# A nanobody against a bacterial carboxymuconolactone decarboxylase

The starting design is a nanobody (VHH) modelled against a bacterial carboxymuconolactone decarboxylase, possibly just one domain of it. Every structure, gain, loss and tie here is computed rather than measured.

Target: MAIAGTQAARRKPMAENDELRDKALEVMVQLFGGGVKGEAMPARELAPEFFELASTFCFGGFWARPGLDLRSRSLCTVAQLAALGRSDELKIHLQGALNLGVSREELLEVLMQTSQYTGIPAAVAALNAAAEVLAPA

Starting binder: QVQLVESGGGLVQPGGSLRLSCAASGFTLGEYDMYWVRQAPGKGPEWLSHMSAFFDTTKYTDSVKGRFTISRDNAKNTLYLQMNSLKPDDTAVYYCVALTPGKDKKDYWGQGTQVTVSS

The predicted pose of the binder on its target:
């Protein structure tokens, strides 16, 4: 049974009331709800406030903008991370794309297409990283 | 359906320690802003500690800073409050509270667990 809070309970006295943070959390639930944790990134444990700020800016400031939908932004992000060789971040965002309903087949197409301008070895590296996330059901 | 169940309360001597647990069901605990709140007899609710959704950043009110530690075990979907150096003034019912993310926020409260600090 939930106990309704007082007027004071609605003010969130310890958390900063921040529109940007609220937008970021809405995006993050869709991308990472029930999913990937920061435990695979030791830096999150070392500097949690940095990661909260960085994630707030990224997801609240850019992902939440209305001019492009989350699915399209996710595909762009996967392509960028693959092209930059950021394997740890790529795995996180591959799972995020799956959470948004992007199919594994679509993600493979995105990764293969990066070879056109990044070269075959970079695409192979991205596919190797992706194998850990896109394993067949 | 969100549900929070606190446990670990009891009677303890001044200077002692207790660890409270808050088992969450119906949601992933790490996706919500989580709080510990206590209500002592004859007083209003006191919001003691916060653990942020997704990030593990923590905040504490001055009355418990340095003595209490909030933590989260995502594998067990459980929030904890480690309470050290307990004082009689810490006697209260302790509640775990979850706030939904986003614009239409709702708060969910557990049933509370009694902590009594007495000689």
């Amino acid at each position: 049974m939930a106990i309704a809070g007082t007027q004071a309970a609605r003010r969130k006295p310890m958390a900063e009331n921040d529109e940007l943070r609220d937008k970021a959390l809405e995006v993050m639930v869709q991308l990472f709800g029930g999913g990937v944790k920061g435990e695979a990134m030791p830096a999150r444990e070392l500097a949690p406030e940095f990661f909260e700020l960085a994630s707030t800016f990224c997801f609240g400031g850019f992902w939440a903008r209305p001019g492009l939908d989350l699915r399209s932004r996710s595909l762009c992000t996967v392509a960028q991370l693959a092209a930059l060789g950021r394997s740890d971040e790529l795995k996180i965002h591959l799972q995020g794309a799956l959470n948004l309903g992007v199919s594994r087949e679509e993600l493979l197409e995105v990764l293969m297409q990066t070879s056109q301008y990044t070269g075959i070895p970079a695409a192979v590296a991205a596919l190797n990283a992706a194998a850990e996330v896109l394993a067949p059901a | 359906q969100v549900q929070l169940v606190e446990s670990g309360g009891g009677l303890v001597q001044p200077g002692g320690s207790l660890r409270l647990s808050c088992a969450a069901s119906g949601f992933t605990l790490g996706e919500y802003d989580m709080y510990w709140v206590r209500q002592a007899p004859g007083k209003g609710p006191e919001w003691l500690s916060h653990m942020s959704a997704f990030f593990d950043t923590t905040k504490y009110t001055d009355s418990v800073k340095g003595r209490f530690t909030i933590s989260r075990d995502n594998a067990k979907n459980t929030l904890y409050l480690q309470m050290n150096s307990l004082k009689p003034d810490d006697t209260a019912v302790y509640y775990c509270v979850a706030l939904t993310p986003g614009k239409d926020k709702k708060d969910y409260w557990g049933q509370g667990t009694q902590v009594t600090v007495s000689s």

Numbering is sequential along each chain, not an antibody scheme. The binder's CDR2 lays F54 and F55 against target helices around L25, M28 and F51. In CDR1, D33 pairs with target R21, while CDR3 reaches target K12, D22 and E26. Each step mutates the parent, the best binder so far.

## Step 1: S52Q+F55I+G102K

Problem: Is S52Q+F55I+G102K predicted to bind less well than the parent?

Solution: Yes, much less well. The parent's F55 rests against target M28, F51, E52 and S55, while S52 and G102 only graze the target. The variant cannot be placed reliably, and no single mutation can be blamed.

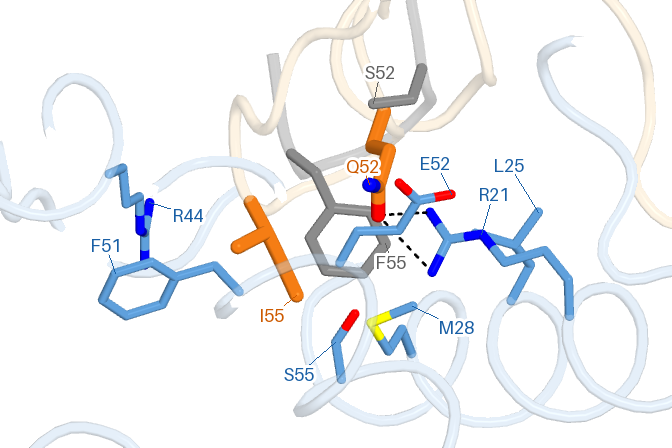
F55I and S52Q near target R21, M28 and F51, with old side chains gray, new ones orange and target residues blue. In every panel, a dashed line is a polar contact in that particular model; the text follows the consensus of the predictions, so the two can differ.

## Step 2: L99E

Problem: Could you tell me whether L99E loses or gains predicted affinity?

Solution: It loses affinity. In CDR3, L99 leans on target K12. Glutamate could in principle pair with that lysine, but no dependable pose emerges to explain the loss.

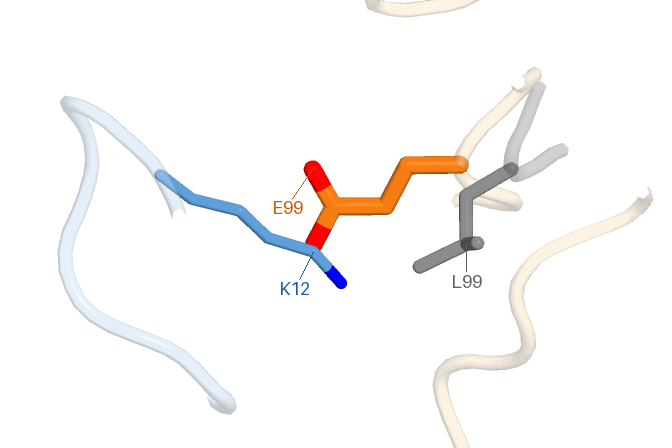
L99E beside target K12.

## Step 3: S52D+T57S+D107Y

Problem: Say we engineer S52D+T57S+D107Y. Predicted gain, loss or no real change?

Solution: A large loss, with the pose uncertain. In CDR2, T57 touches target P48 and E49 and hydrogen-bonds to E52; S52 and D107 make only glancing contact. Losing threonine's methyl or putting an acid near target E52 might contribute.

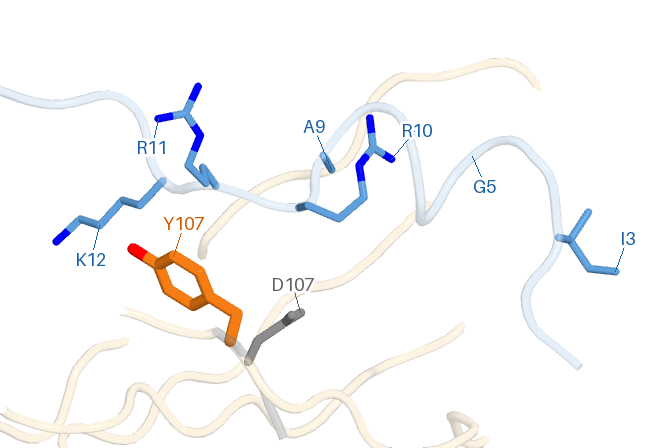
D107Y near target G5, A9 and K12.

## Step 4: K103R

Problem: Is K103R expected to bind less well than the parent?

Solution: No, better, and it becomes the parent. K103 offers a backbone hydrogen bond to target E26. Arginine keeps it, adds salt bridges to target E19 and E26, and lies along D22 and K23. Its broad charged tip probably suits this acidic helix despite the nearby positive K23.

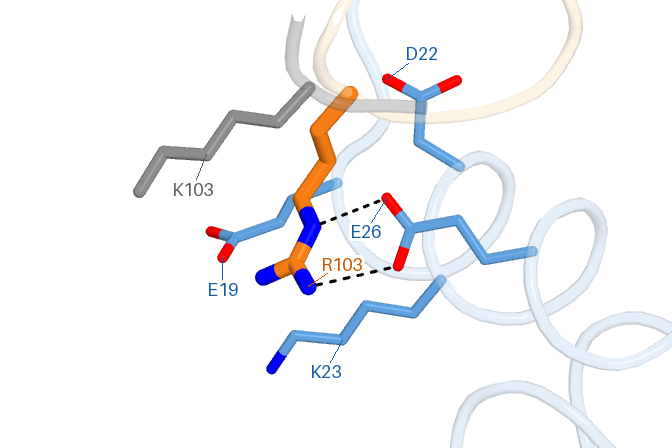
K103R among target E19, D22, K23 and E26.

## Step 5: Y35Q

Problem: Does Y35Q lose or gain modelled affinity?

Solution: It loses a great deal. Y35, in CDR1, only brushes target K12 and A15, and glutamine makes no lasting contact. The binder shifts toward target R44, and its W47 and L99 release target K12. The ring may brace its neighbours.

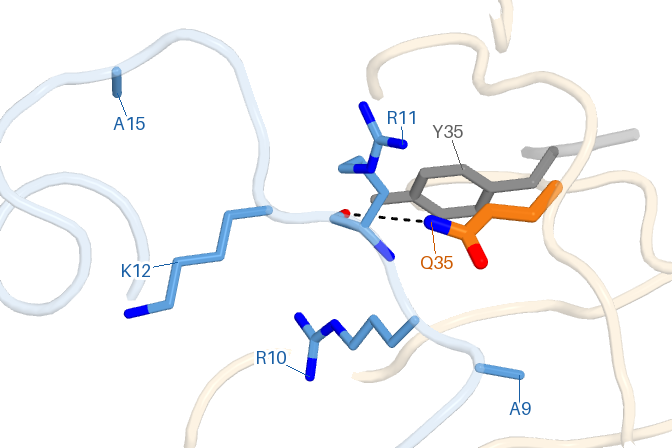
Y35Q near target K12 and A15.

## Step 6: D33H+F54V+L99Y

Problem: Suppose we introduce D33H+F54V+L99Y. Computed gain, loss or tie?

Solution: A large loss, with no trustworthy pose. Histidine removes the acid facing target R21, valine shrinks the side chain covering target L25, M28 and V29, and tyrosine adds bulk by target K12. Their effects cannot be separated.

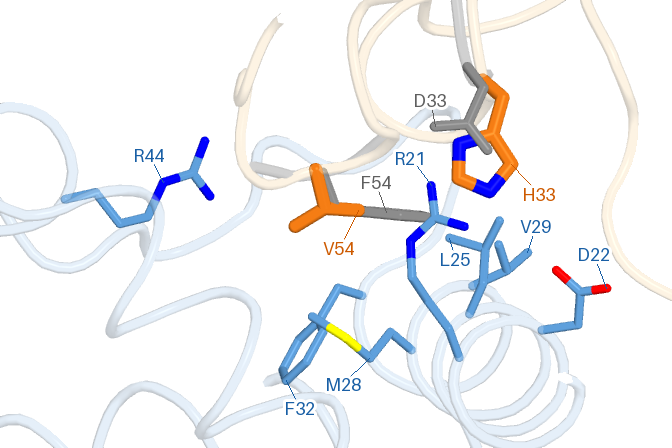
F54V and D33H near target R21, L25, M28 and V29.

## Step 7: D33E

Problem: Does D33E weaken predicted binding?

Solution: No, it strengthens it and is carried forward. Either acid pairs with target R21. Glutamate's extra reach may let CDR2 settle differently: F55 replaces A53 against target L25, and F54's backbone hydrogen-bonds to target R44.

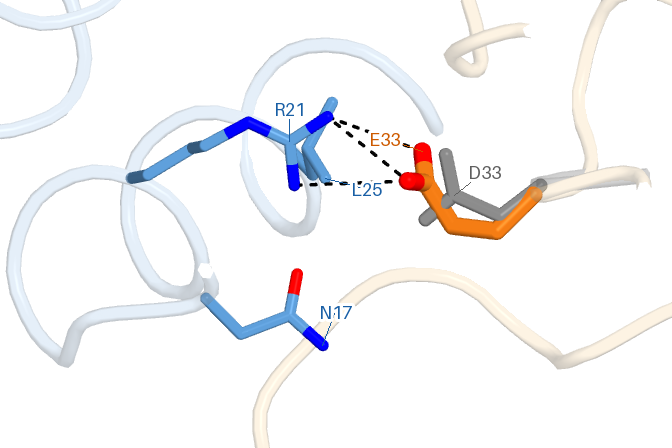
D33E beside target R21 and L25.

## Step 8: S52W+K59Y+G102K

Problem: Please tell me, does S52W+K59Y+G102K lose or gain predicted affinity?

Solution: It loses heavily, and its placement is unresolved. The parent's S52 skims target R21 and E52, K59 skims target M14, and G102 skims the helix around target L25. Bulk replacing the small serine and glycine may crowd the interface.

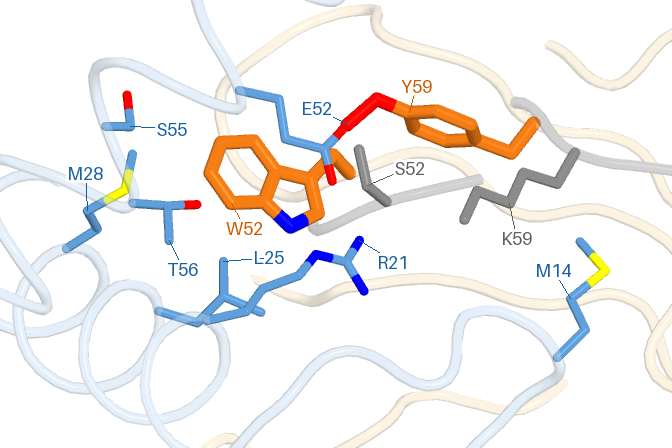
S52W and K59Y near target M14, R21 and E52.

## Step 9: F54W+R103Q

Problem: Say we build F54W+R103Q. Expected gain, loss or no real change?

Solution: A large loss. Tryptophan retains F54's contacts with target M28, V29 and F32 and adds K37, but the backbone bond to R44 goes. Neutral Q103 forfeits the salt bridges to target E19 and E26, a plausible but unisolated cause.

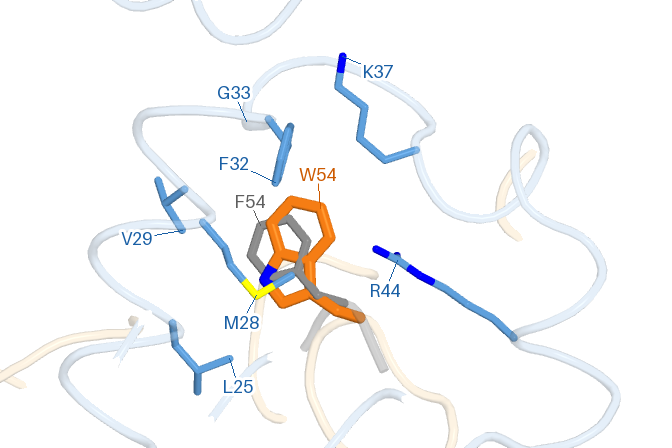
F54W against target M28, V29, F32 and K37.

## Step 10: L99F

Problem: Is L99F modelled to bind less well than the parent?

Solution: No, about as well, and the parent stays. L99 has no persistent contact in this parent, whereas phenylalanine reaches target K12. That extra nonpolar contact apparently adds little.

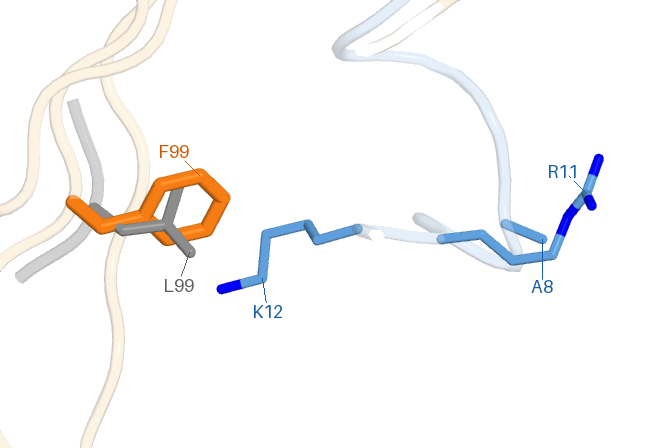
L99F near target R11 and K12.

## Step 11: H50E+D56S

Problem: Does H50E+D56S lose or gain computed affinity?

Solution: It loses affinity. In CDR2, E50 stays as loosely engaged with target M14 and R21 as histidine, forming no salt bridge. S56 drops aspartate's faint contact with target R44 and P48. These small differences hardly explain the result.

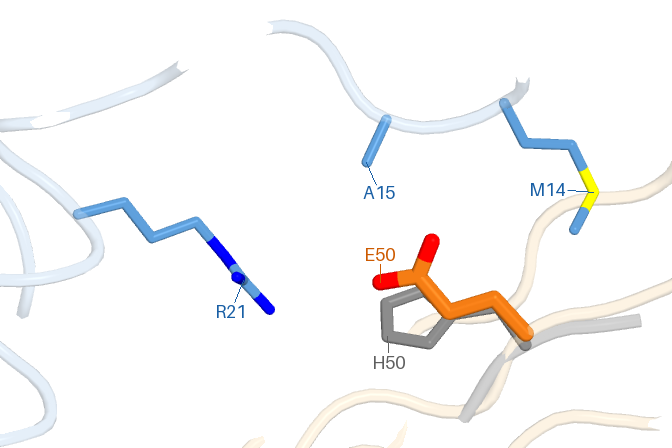
H50E near target M14, A15 and R21.

## Step 12: T28N+D56S+L99E

Problem: Suppose we make T28N+D56S+L99E. Predicted gain, loss or tie?

Solution: A gain, giving a new parent. E99 forms a salt bridge with target K12, which the binder's D107 and Y35 now also engage. N28 newly brushes target G34 and G35, and S56 lies lightly by target E45 and P48. Charge pairing may help, but L99E alone loses in step 2, so any benefit seems to depend on the accompanying or intervening mutations.

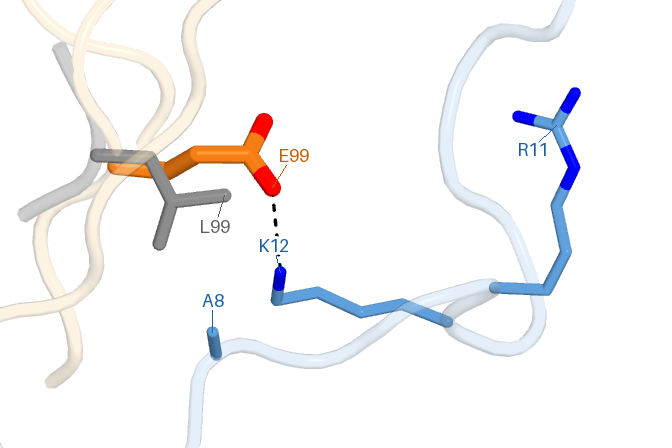
L99E near target R11 and K12.

## Step 13: E31L+H50K+F55K

Problem: Is E31L+H50K+F55K predicted to bind less well than the parent?

Solution: Yes, far less well, and the pose moves. L31 trades a hydrogen bond to target G34 for contact with M28, V29 and F32. K50 bonds to target M14's backbone. K55 pairs with target E52 but leaves L25, M28 and F51. The new polar bonds apparently cannot offset what is lost.

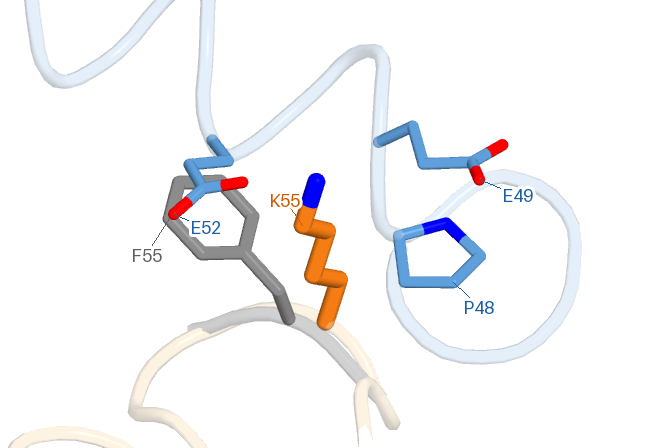
F55K near target P48, E49 and E52, with the old binder laid onto the new pose.

## Step 14: F55E

Problem: Could you say whether F55E loses or gains expected affinity?

Solution: It loses greatly, and no credible pose remains. F55's ring sits among target L25, M28, F51, E52 and S55. A carboxylate there probably sacrifices hydrophobic contact while repelling target E52.

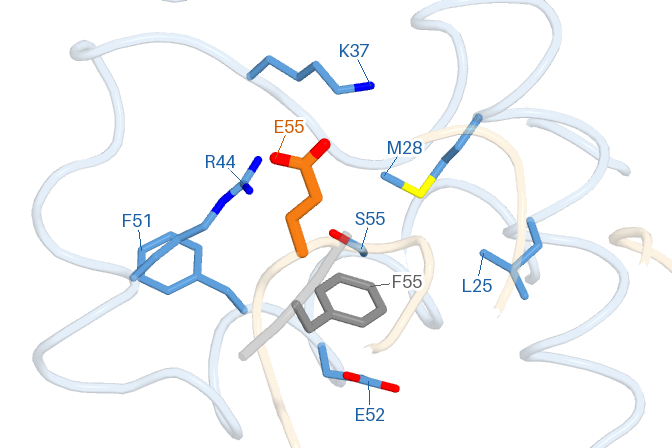
F55E among target L25, M28, F51 and E52.

## Step 15: H50M+G102K

Problem: Say we engineer H50M+G102K. Modelled gain, loss or no real change?

Solution: A large loss. Methionine preserves contact with target M14, and K102 merely grazes target E26. However, neighbouring R103 stops lying against target D22, K23 and E26. Replacing glycine may distort CDR3, although G102K is never tested alone.

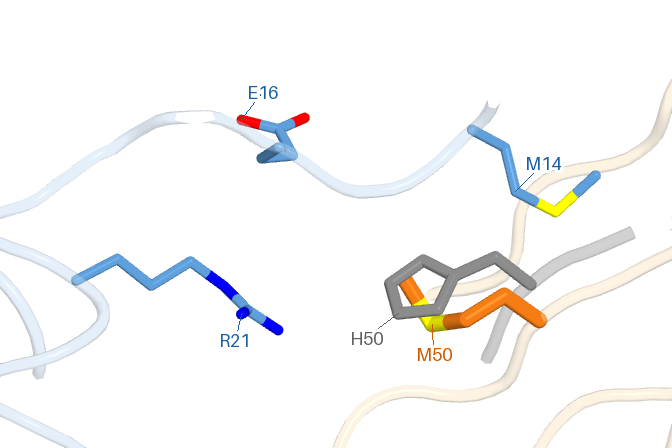
H50M near target M14, E16 and R21.

## Step 16: N28Y+S52G

Problem: Does N28Y+S52G weaken computed binding?

Solution: No, it binds better and becomes the parent. Y28 lies against target G34 and G35, which asparagine only brushes; glycines leave backbone exposed for a ring. G52 stays near target R21 and may give CDR2 room, as F54 gains contact with target F32. Either mutation could be responsible.

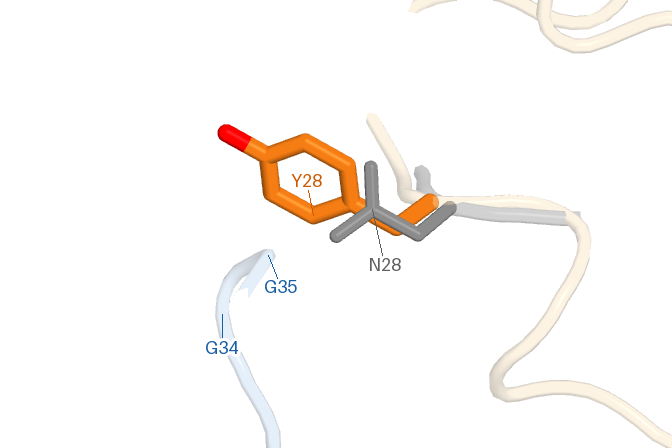
N28Y beside target G34 and G35.

## Step 17: F54D+S56H

Problem: Does F54D+S56H lose or gain predicted affinity?

Solution: It loses sharply, with no reliable placement. Aspartate replaces the ring covering target M28, V29, F32 and G33, probably a poor home for charge. Histidine also replaces the serine that hydrogen-bonds to target E45.

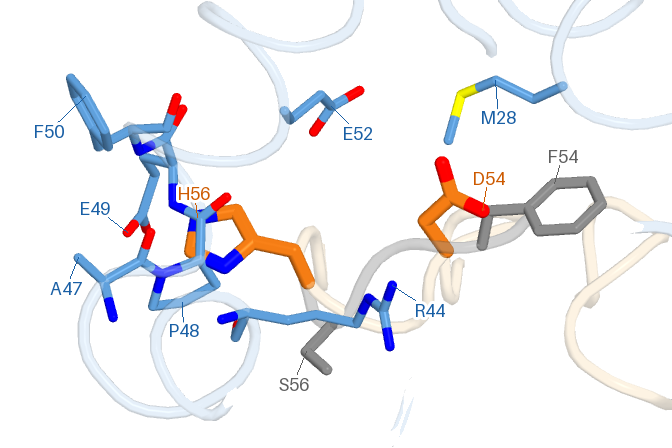
F54D and S56H near target M28, R44 and P48, with the variant laid onto the parent's pose.

## Step 18: Y35L+K105S

Problem: Suppose we introduce Y35L+K105S. Expected gain, loss or tie?

Solution: A loss. Leucine keeps Y35's contact with target K12 but not M14, and serine gives up K105's salt bridge to target D22. The binder's K59 and D107 also lose their bridges to target E16 and K12. Both mutations may contribute.

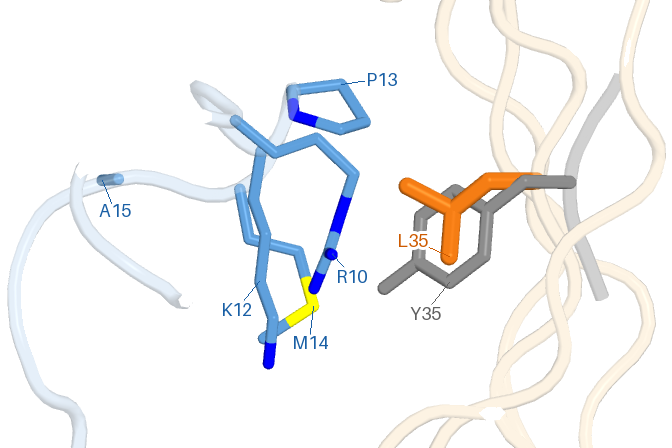
Y35L near target K12 and M14.

## The resulting design

The best design, from step 16, carries T28Y+D33E+S52G+D56S+L99E+K103R. It is predicted to bind far better than the start, with a confidently modelled interface.

Final binder: QVQLVESGGGLVQPGGSLRLSCAASGFYLGEYEMYWVRQAPGKGPEWLSHMGAFFSTTKYTDSVKGRFTISRDNAKNTLYLQMNSLKPDDTAVYYCVAETPGRDKKDYWGQGTQVTVSS

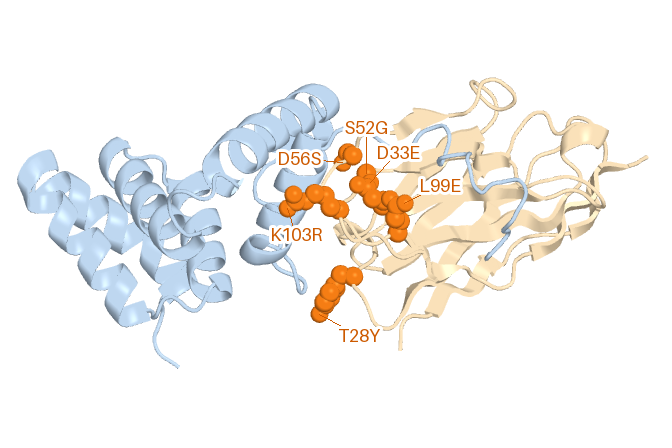
The final complex, target pale blue and binder pale orange, with side chains that differ from the start as orange spheres.

## What this target wants

The predictions favor phenylalanines at binder positions 54 and 55, covering target L25, M28, V29, F32 and F51. Around them, they favor matched charges: binder R103 at target E19 and E26, and binder E33 at target R21, each supported by a single mutation. Binder Y35 is worth keeping beside target K12 and M14.

Less directly, they support binder K105 at target D22, Y28 over target G34 and G35, and S56 and T57 hydrogen-bonding to target E45 and E52. Binder E99 pairs with target K12, but is favored only in context.

They disfavor an acid at binder position 55 and glutamine at 35. On evidence from combined mutations only, they also argue against replacing F54 or H50, enlarging positions 52 or 102, and neutralizing position 103.